# Shaping a nanobody against a PAAR repeat protein

The target is a PAAR repeat-containing protein from Burkholderiaceae, possibly a single domain of it. The binder, a nanobody, sits on a site made of loops and strands, where exposed backbone and polar side chains lie beside hydrophobic ones.

Target sequence: MMVRQVIVVGDTLAPHGGTVVTGSNTDIVDGKPISRKGDTVECSEHGTQTISEGDGTGMISGSPVALHGHRVTCGCTLVSRNATLSMP

Starting nanobody: EVQLVESGGGLVQAGGSLRLSCAASGFTFSDYQMGWYRQAPGKQRVVVASILSGGITGYPDSVKGRFTISRDNAKNTVYLQMNSLKPEDTAVYYCAKVWMEGGRVIYHWGQGTQVTVSS

Computed backbone of the complex, before any changes:
């Protein structure tokens, strides 16, 4: 079973780099909001993008939680660095 | 006003179990993450379990596999099941509501409940 880490504000994008910008103010891990499908990222190459995938078994404020490896609208993938929470 | 009331602490032998409860009021409980924290004498308060609004849980390595956080949104209650207790688990345990306002993390703490694990 592969465990996937949750995405928080401040996490990065691959392969071009960038930063997750928004998340839930009511769901905080490691001092950072947890991000969901529909949250905003800044891709270093493509500018402002939106998280386009989420895990529907984990809903955060009505939106599926974003996990390591989920995609954004430009096709980049989210990279979790140090979140202590994960989905099975 | 936010109120968090912990219960279920006590004295237990090493290897034993305890279940803590935290009754919450004054906010829309189901919208918020909740957490259990502990503070041993002379040490900083540290997280031992988190549960998100959607039910995702997390634990530090020191308690993983021994502690289980759960929530009952119908009863506005969060629980901590503690198994295989060790003397180093001795601490005051606090329930917390945690959220972010204006870029700052805000904690509302309960009064705490003492857990003492004897060898």
């Amino acid at each position: 079973m592969m465990v996937r880490q949750v995405i928080v504000v401040g996490d990065t994008l691959a392969p071009h780099g960038g930063t997750v910008v928004t998340g839930s103010n009511t769901d905080i891990v490691d001092g950072k909001p947890i991000s969901r499908k529909g949250d905003t990222v800044e891709c270093s190459e493509h500018g402002t993008q939106t998280i386009s995938e989420g895990d529907g078994t984990g809903m955060i404020s009505g939106s599926p939680v974003a996990l390591h490896g989920h995609r954004v609208t430009c096709g980049c993938t989210l990279v979790s660095r140090n979140a202590t929470l994960s989905m099975p | 006003e936010v109120q968090l009331v912990e219960s279920g602490g006590g004295l237990v032998q090493a290897g034993g179990s305890l279940r803590l409860s935290c009754a919450a009021s004054g906010f829309t409980f189901s919208d918020y993450q909740m957490g259990w924290y502990r503070q041993a004498p002379g040490k900083q308060r540290v997280v031992v379990a988190s549960i998100l609004s959607g039910g995702i849980t997390g634990y530090p390595d020191s308690v993983k596999g021994r502690f289980t956080i759960s929530r009952d949104n119908a009863k506005n209650t969060v629980y901590l099941q503690m198994n295989s207790l060790k003397p180093e688990d001795t601490a005051v345990y606090y329930c917390a509501k945690v959220w972010m306002e204006g870029g700052r993390v805000i904690y509302h703490w309960g009064q705490g409940t003492q857990v003492t694990v004897s060898s």

All structures and binding effects here are model predictions, and experiments might show something different. Residues are numbered sequentially along each chain, without an antibody numbering scheme.

At the start, CDR1 meets the target's T26 and I28, CDR2 covers its D27, I34, G58, I60 and V65, and CDR3 lies against its N25, I28, G31 and P33. Each variant is made from the working design, meaning the best so far, and compared with it.

## The three CDRs around the target's N25–I28 loop

We begin in CDR2 with L52→F. The binder's leucine rests against the target's D27, I34 and I60. For this edit, the predicted binding verdict is favorable, and F52 enters the working design. Phenylalanine keeps those contacts and also reaches the target's V29 and L85. Nearby, binder S53 gains a hydrogen bond to the backbone of target S61, and binder I56 now touches target I60. The broad aromatic ring probably fills this hydrophobic patch more completely than leucine does.

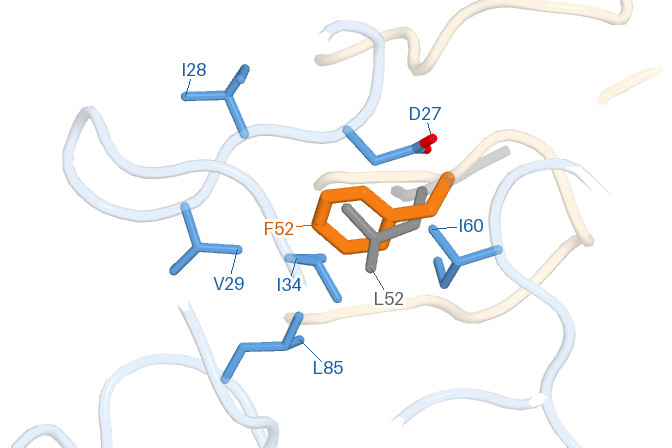
L52→F, with the old side chain in gray, the new one in orange, and target residues D27, I28, V29, I34, I60 and L85 in blue. The close-ups each come from a single predicted structure, whose polar contacts are dashed; only those that persist from model to model count as bonds in the text.

In CDR1, D31→E lengthens an acidic residue whose backbone hydrogen-bonds to target T26. The modelled complex is about as tight as with the working design, so D31 stays. Glutamate makes the same bond, and a contact made through the backbone probably has little use for an extra side-chain methylene.

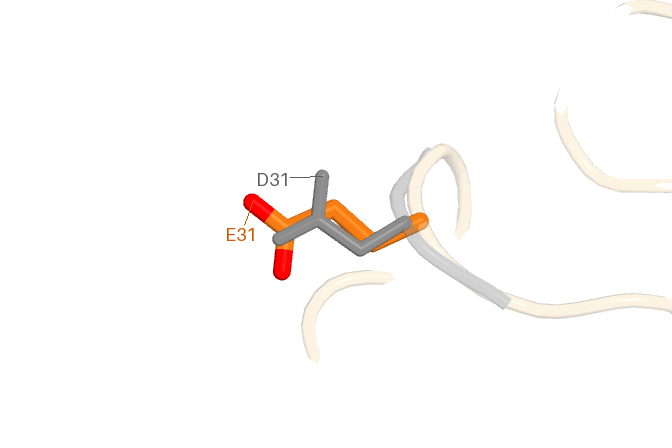
D31→E, with no target residue near enough to be drawn.

In CDR3, M100→T replaces a methionine that shares a backbone-to-backbone hydrogen bond with target N25 and lies against the target's N25, I28 and P33. Predicted affinity is diminished versus the working design, and M100 is kept. Threonine retains the backbone bond and the I28 contact and adds a hydrogen bond to N25, but it loses the packing against N25 and P33. A new polar bond apparently does not repay the loss of a long nonpolar side chain.

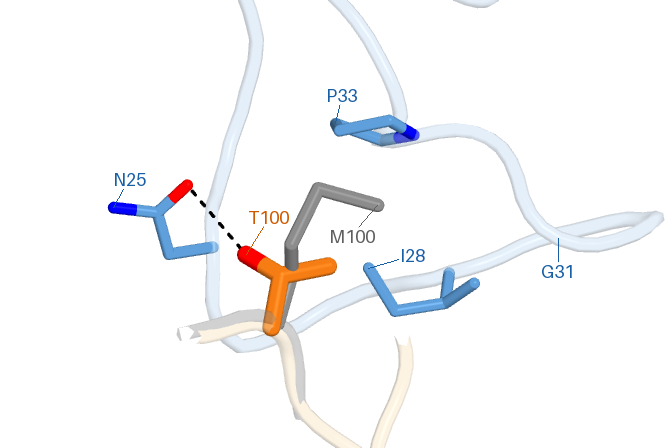
M100→T beside target residues N25, I28, G31 and P33.

## The binder residues facing target T26 and D27

The next variant pairs Y32→A with S53→R. Binder Y32 leans on target T26, while binder S53 hydrogen-bonds to target D27 through both backbone and side chain, and also to the backbone of target S61. Once these edits are introduced, the computed interaction weakens greatly, and neither is kept. The variant cannot be placed reliably on the target. Arginine may be too large for the serine's position, and alanine removes a packing surface, but the two effects cannot be separated.

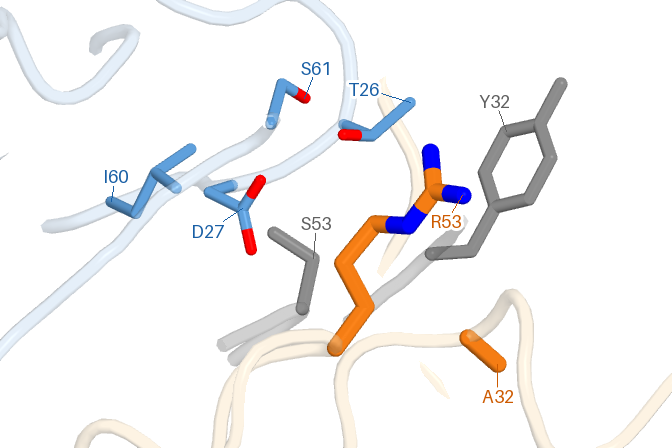
Y32→A and S53→R with target residues T26, D27, I60 and S61.

Now take S53→T with Y59→F. The serine makes the bonds just described, and binder Y59 has no lasting contact with the target. Incorporating the pair is predicted to boost affinity, and both edits join F52 in the working design. Threonine preserves the serine's hydrogen bonds and adds packing against target D27, while binder I56 gains a contact with target L85. Binder F59 makes no consistent contact either. Threonine's extra methyl group is a plausible source of the gain, though this variant does not isolate it.

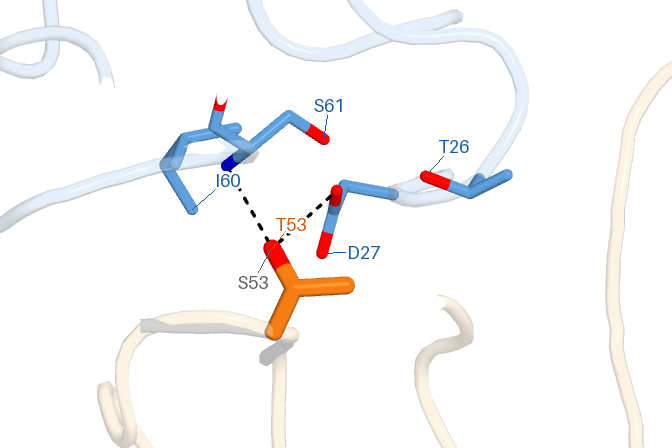
S53→T with target residues T26, D27, I60 and S61.

F52→L with T53→S restores two starting residues while leaving F59 in place. The ring touches the target's D27, V29, I34, I60 and L85, and the threonine engages its D27 and S61. Looking at this pair, the computed verdict is strongly unfavorable, so the working design stands. Leucine misses target V29, serine loses the D27 packing and the S61 bond, and binder I56 parts from target I60. This suggests that neighboring CDR2 residues help seat one another.

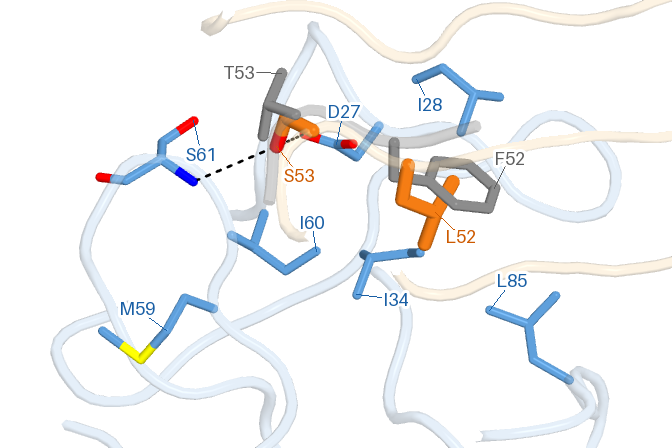
F52→L and T53→S among target residues including D27, I34, I60, S61 and L85.

Q33→D changes a CDR1 glutamine that pairs backbone to backbone with target T26, lies against target D27 and I28, and hydrogen-bonds to the I28 backbone. The resulting complex is predicted to be far looser than with the working design, and Q33 remains. No dependable binding geometry emerges. Aspartate is shorter, lacks the amide's hydrogen-bond donor and would put a negative charge near target D27, any of which could disturb the fit.

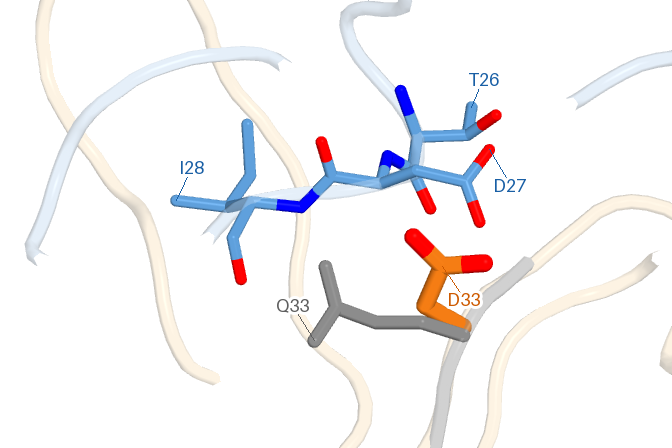
Q33→D, overlaid on the earlier design's pose, with target residues T26, D27 and I28.

## The hydrophobic patch under CDR2

Consider F52→Y with I56→E. Binder F52 covers the patch around target V29, I34 and I60, and binder I56 touches the target's G58, I60, V65, L85 and M87. Expected affinity is sharply diminished, and both edits are dropped. The bound arrangement is too uncertain to yield contacts. Burying a hydroxyl or a carboxylate against nonpolar side chains costs its interactions with water, so either edit could be responsible.

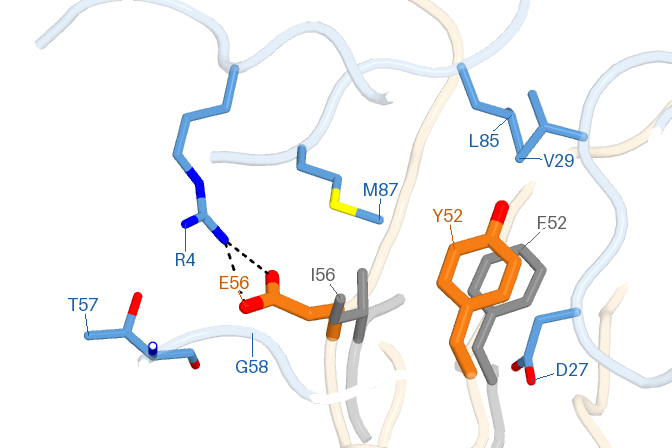
F52→Y and I56→E with target residues including D27, V29, G58, L85 and M87.

F52→Q with I56→Q puts neutral amides in place of the same two hydrophobic contacts. Once they are introduced, the modelled interaction weakens severely, and the working design is unchanged. Again the binder has no trustworthy placement. This pair adds no charge, which suggests that polarity or lost shape complementarity is enough to upset the patch.

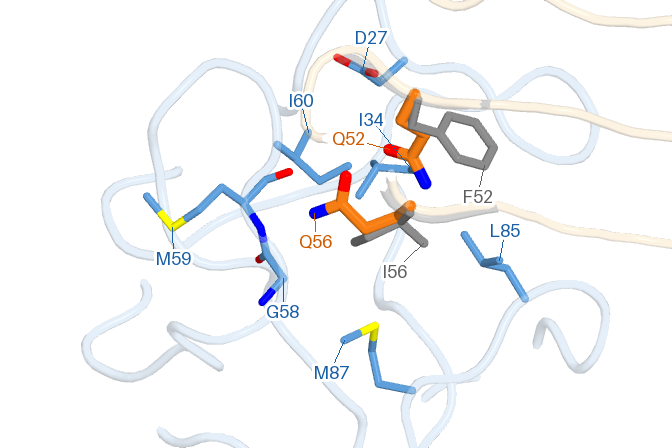
F52→Q and I56→Q, overlaid on the earlier design's pose, with target residues including D27, I34, I60, L85 and M87.

F52→L alone removes the ring from the target's D27, V29, I34, I60 and L85, this time with binder T53 present. Incorporating it is predicted to reduce affinity greatly, so F52 stays. Of those partners, leucine holds only I34 and I60. This single edit shows that the preference for phenylalanine persists beside T53, probably because leucine cannot span the patch.

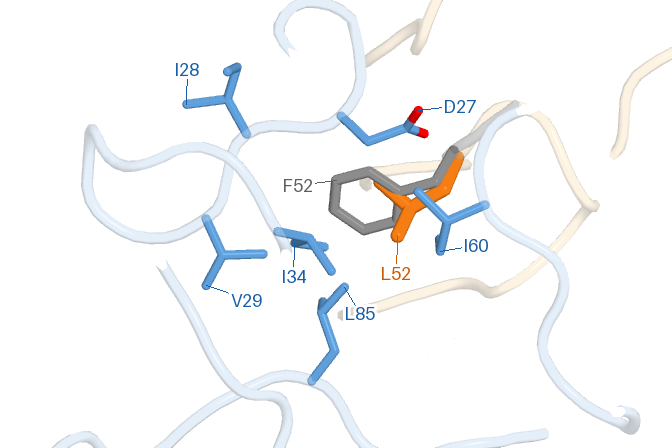
F52→L with target residues D27, I28, V29, I34, I60 and L85.

## CDR3 and its neighboring loops

M100→L exchanges the methionine lying along the target's N25, I28 and P33 for a branched hydrophobic residue. The predicted verdict is strongly unfavorable, and M100 is retained. Leucine keeps the backbone bond and packing with N25 but loses I28 and P33. Elsewhere, binder F52 and I56 both leave target L85, which binder V47 now touches, and binder F59 gains a backbone bond with target S86 and a contact with target P88. The binder seems to shift, perhaps because leucine lacks methionine's flexible reach, and the new contacts evidently do not compensate.

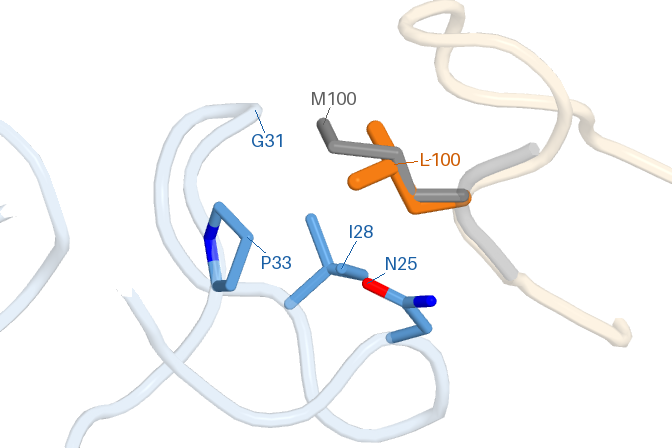
M100→L beside target residues N25, I28, G31 and P33.

F52→P with W99→Y alters the ring on the hydrophobic patch and a CDR3 tryptophan that only grazes the target's N25, T26 and I28. The complex bearing both is expected to be much looser, and neither is carried forward. Its geometry is unresolved. Proline offers far less surface than phenylalanine and constrains the backbone, making it the likelier cause, although W99→Y may contribute.

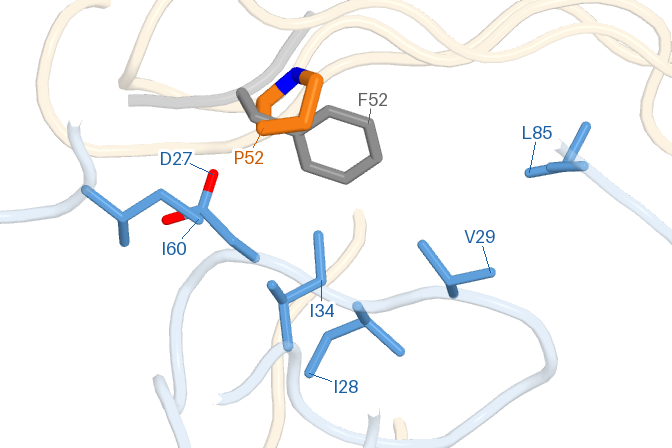
F52→P with target residues D27, I28, V29, I34, I60 and L85.

Q33→Y with M100→Q changes two residues that both touch target I28 and that bond to the target backbone at T26 and N25, respectively. Computed affinity falls far below that of the working design, which stays as it is. No reliable complex is available to inspect. Tyrosine may crowd the target loop, and glutamine has roughly methionine's length but a polar tip, so both are plausible causes.

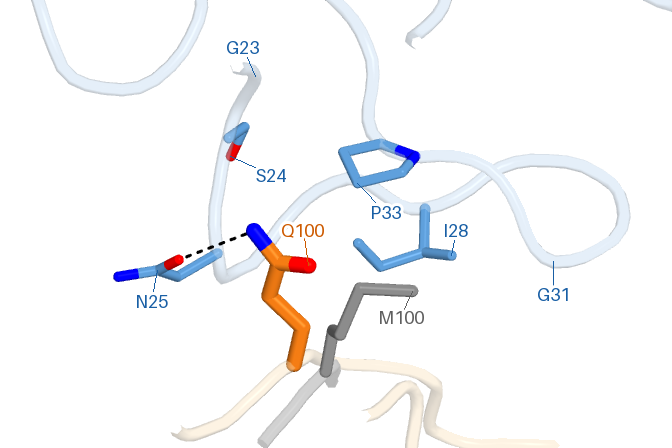
M100→Q with target residues including N25, I28, G31 and P33.

## The target surface from L85 to I28

I56→V shortens by one carbon the binder side chain that meets the target's G58, I60, V65, L85 and M87. Once it is introduced, the predicted interaction weakens greatly, so I56 is kept. Valine touches the target's G58, M59, I60 and M87 but misses V65 and L85. Binder F52 also loses target L85, while binder V47 and F59 pick up the same contacts seen with M100→L. Isoleucine's extra reach probably helps hold CDR2 in position.

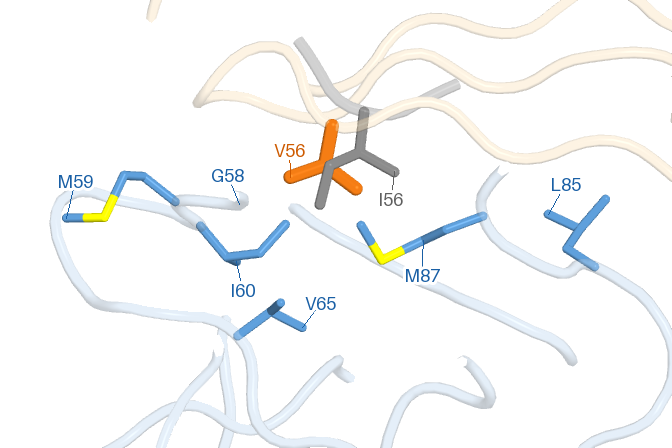
I56→V with target residues G58, M59, I60, V65, L85 and M87.

F52→I with W99→N replaces the ring spanning the hydrophobic patch and the tryptophan skimming the target's N25–I28 loop. Incorporating both is expected to reduce affinity by a wide margin, and neither is adopted. Isoleucine reaches only target I60 and L85, while asparagine brushes the loop as lightly as tryptophan does. Binder T53 loses its bond to target S61, and binder I56 loses target I60. The contacts point toward position 52, without ruling out an effect from position 99.

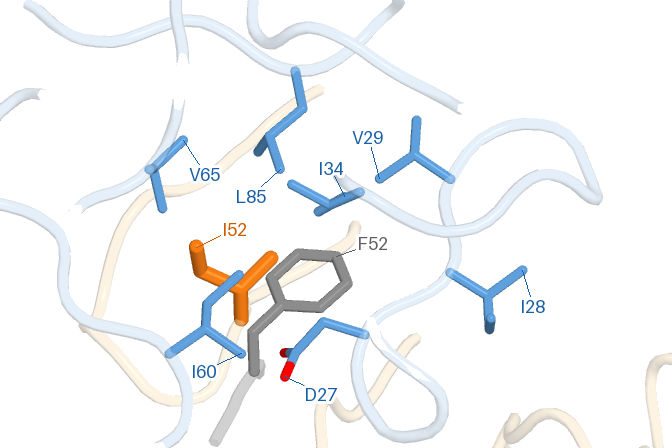
F52→I with target residues including D27, V29, I34, I60, V65 and L85.

Q33→L puts a nonpolar side chain in place of the glutamine that lies against target D27 and I28 and bonds to the target backbone at T26 and I28. The modelled binding verdict is strongly unfavorable, and Q33 stays. The binder's placement is uncertain. Like aspartate and tyrosine, leucine cannot reproduce glutamine's amide, so the bond to the I28 backbone is a likely common loss.

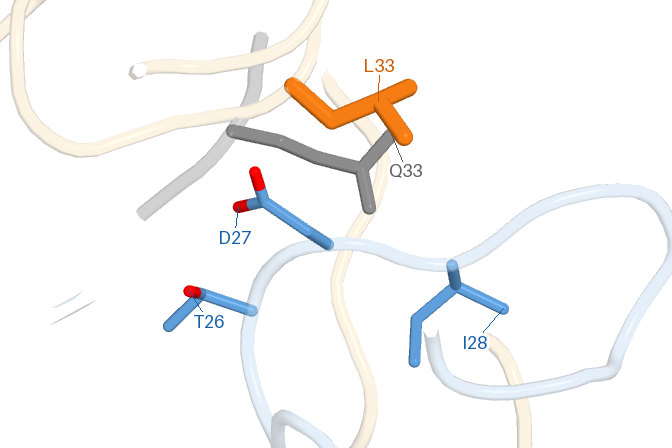
Q33→L with target residues T26, D27 and I28.

## What this target wants from a binder

The best design overall carries L52→F, S53→T and Y59→F. It is predicted to bind far better than the starting nanobody, with moderate confidence in the modelled interface.

Final nanobody: EVQLVESGGGLVQAGGSLRLSCAASGFTFSDYQMGWYRQAPGKQRVVVASIFTGGITGFPDSVKGRFTISRDNAKNTVYLQMNSLKPEDTAVYYCAKVWMEGGRVIYHWGQGTQVTVSS

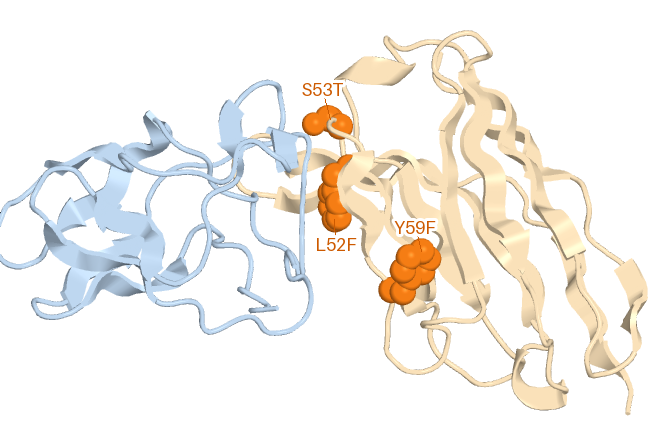
The whole final complex, with the target in pale blue, the binder in pale orange and the side chains that differ from the start as orange spheres.

The predictions favor closely fitted nonpolar side chains on the target's hydrophobic patch: phenylalanine at binder position 52 to span target V29, I34, I60 and L85, and isoleucine at binder position 56 to reach target V65 and L85. At binder position 53 they favor a small hydroxyl-bearing residue that bonds to target D27 and S61. Threonine appears best there, although its gain comes together with Y59→F.

Along the target's N25–I28 loop, they favor backbone hydrogen bonds supported by a glutamine amide at binder position 33 and a long, flexible methionine at binder position 100. Binder position 31 accepts either acidic residue, and positions 32, 59 and 99 are never edited alone, so their preferences remain open.

The predictions argue against polar or smaller side chains on the hydrophobic patch, against giving up the amide at binder position 33, against branched replacements for binder M100, and possibly against bulk at binder position 53. Even conservative swaps such as I56→V and M100→L carry a large predicted cost, so length and shape appear to matter here as much as hydrophobicity.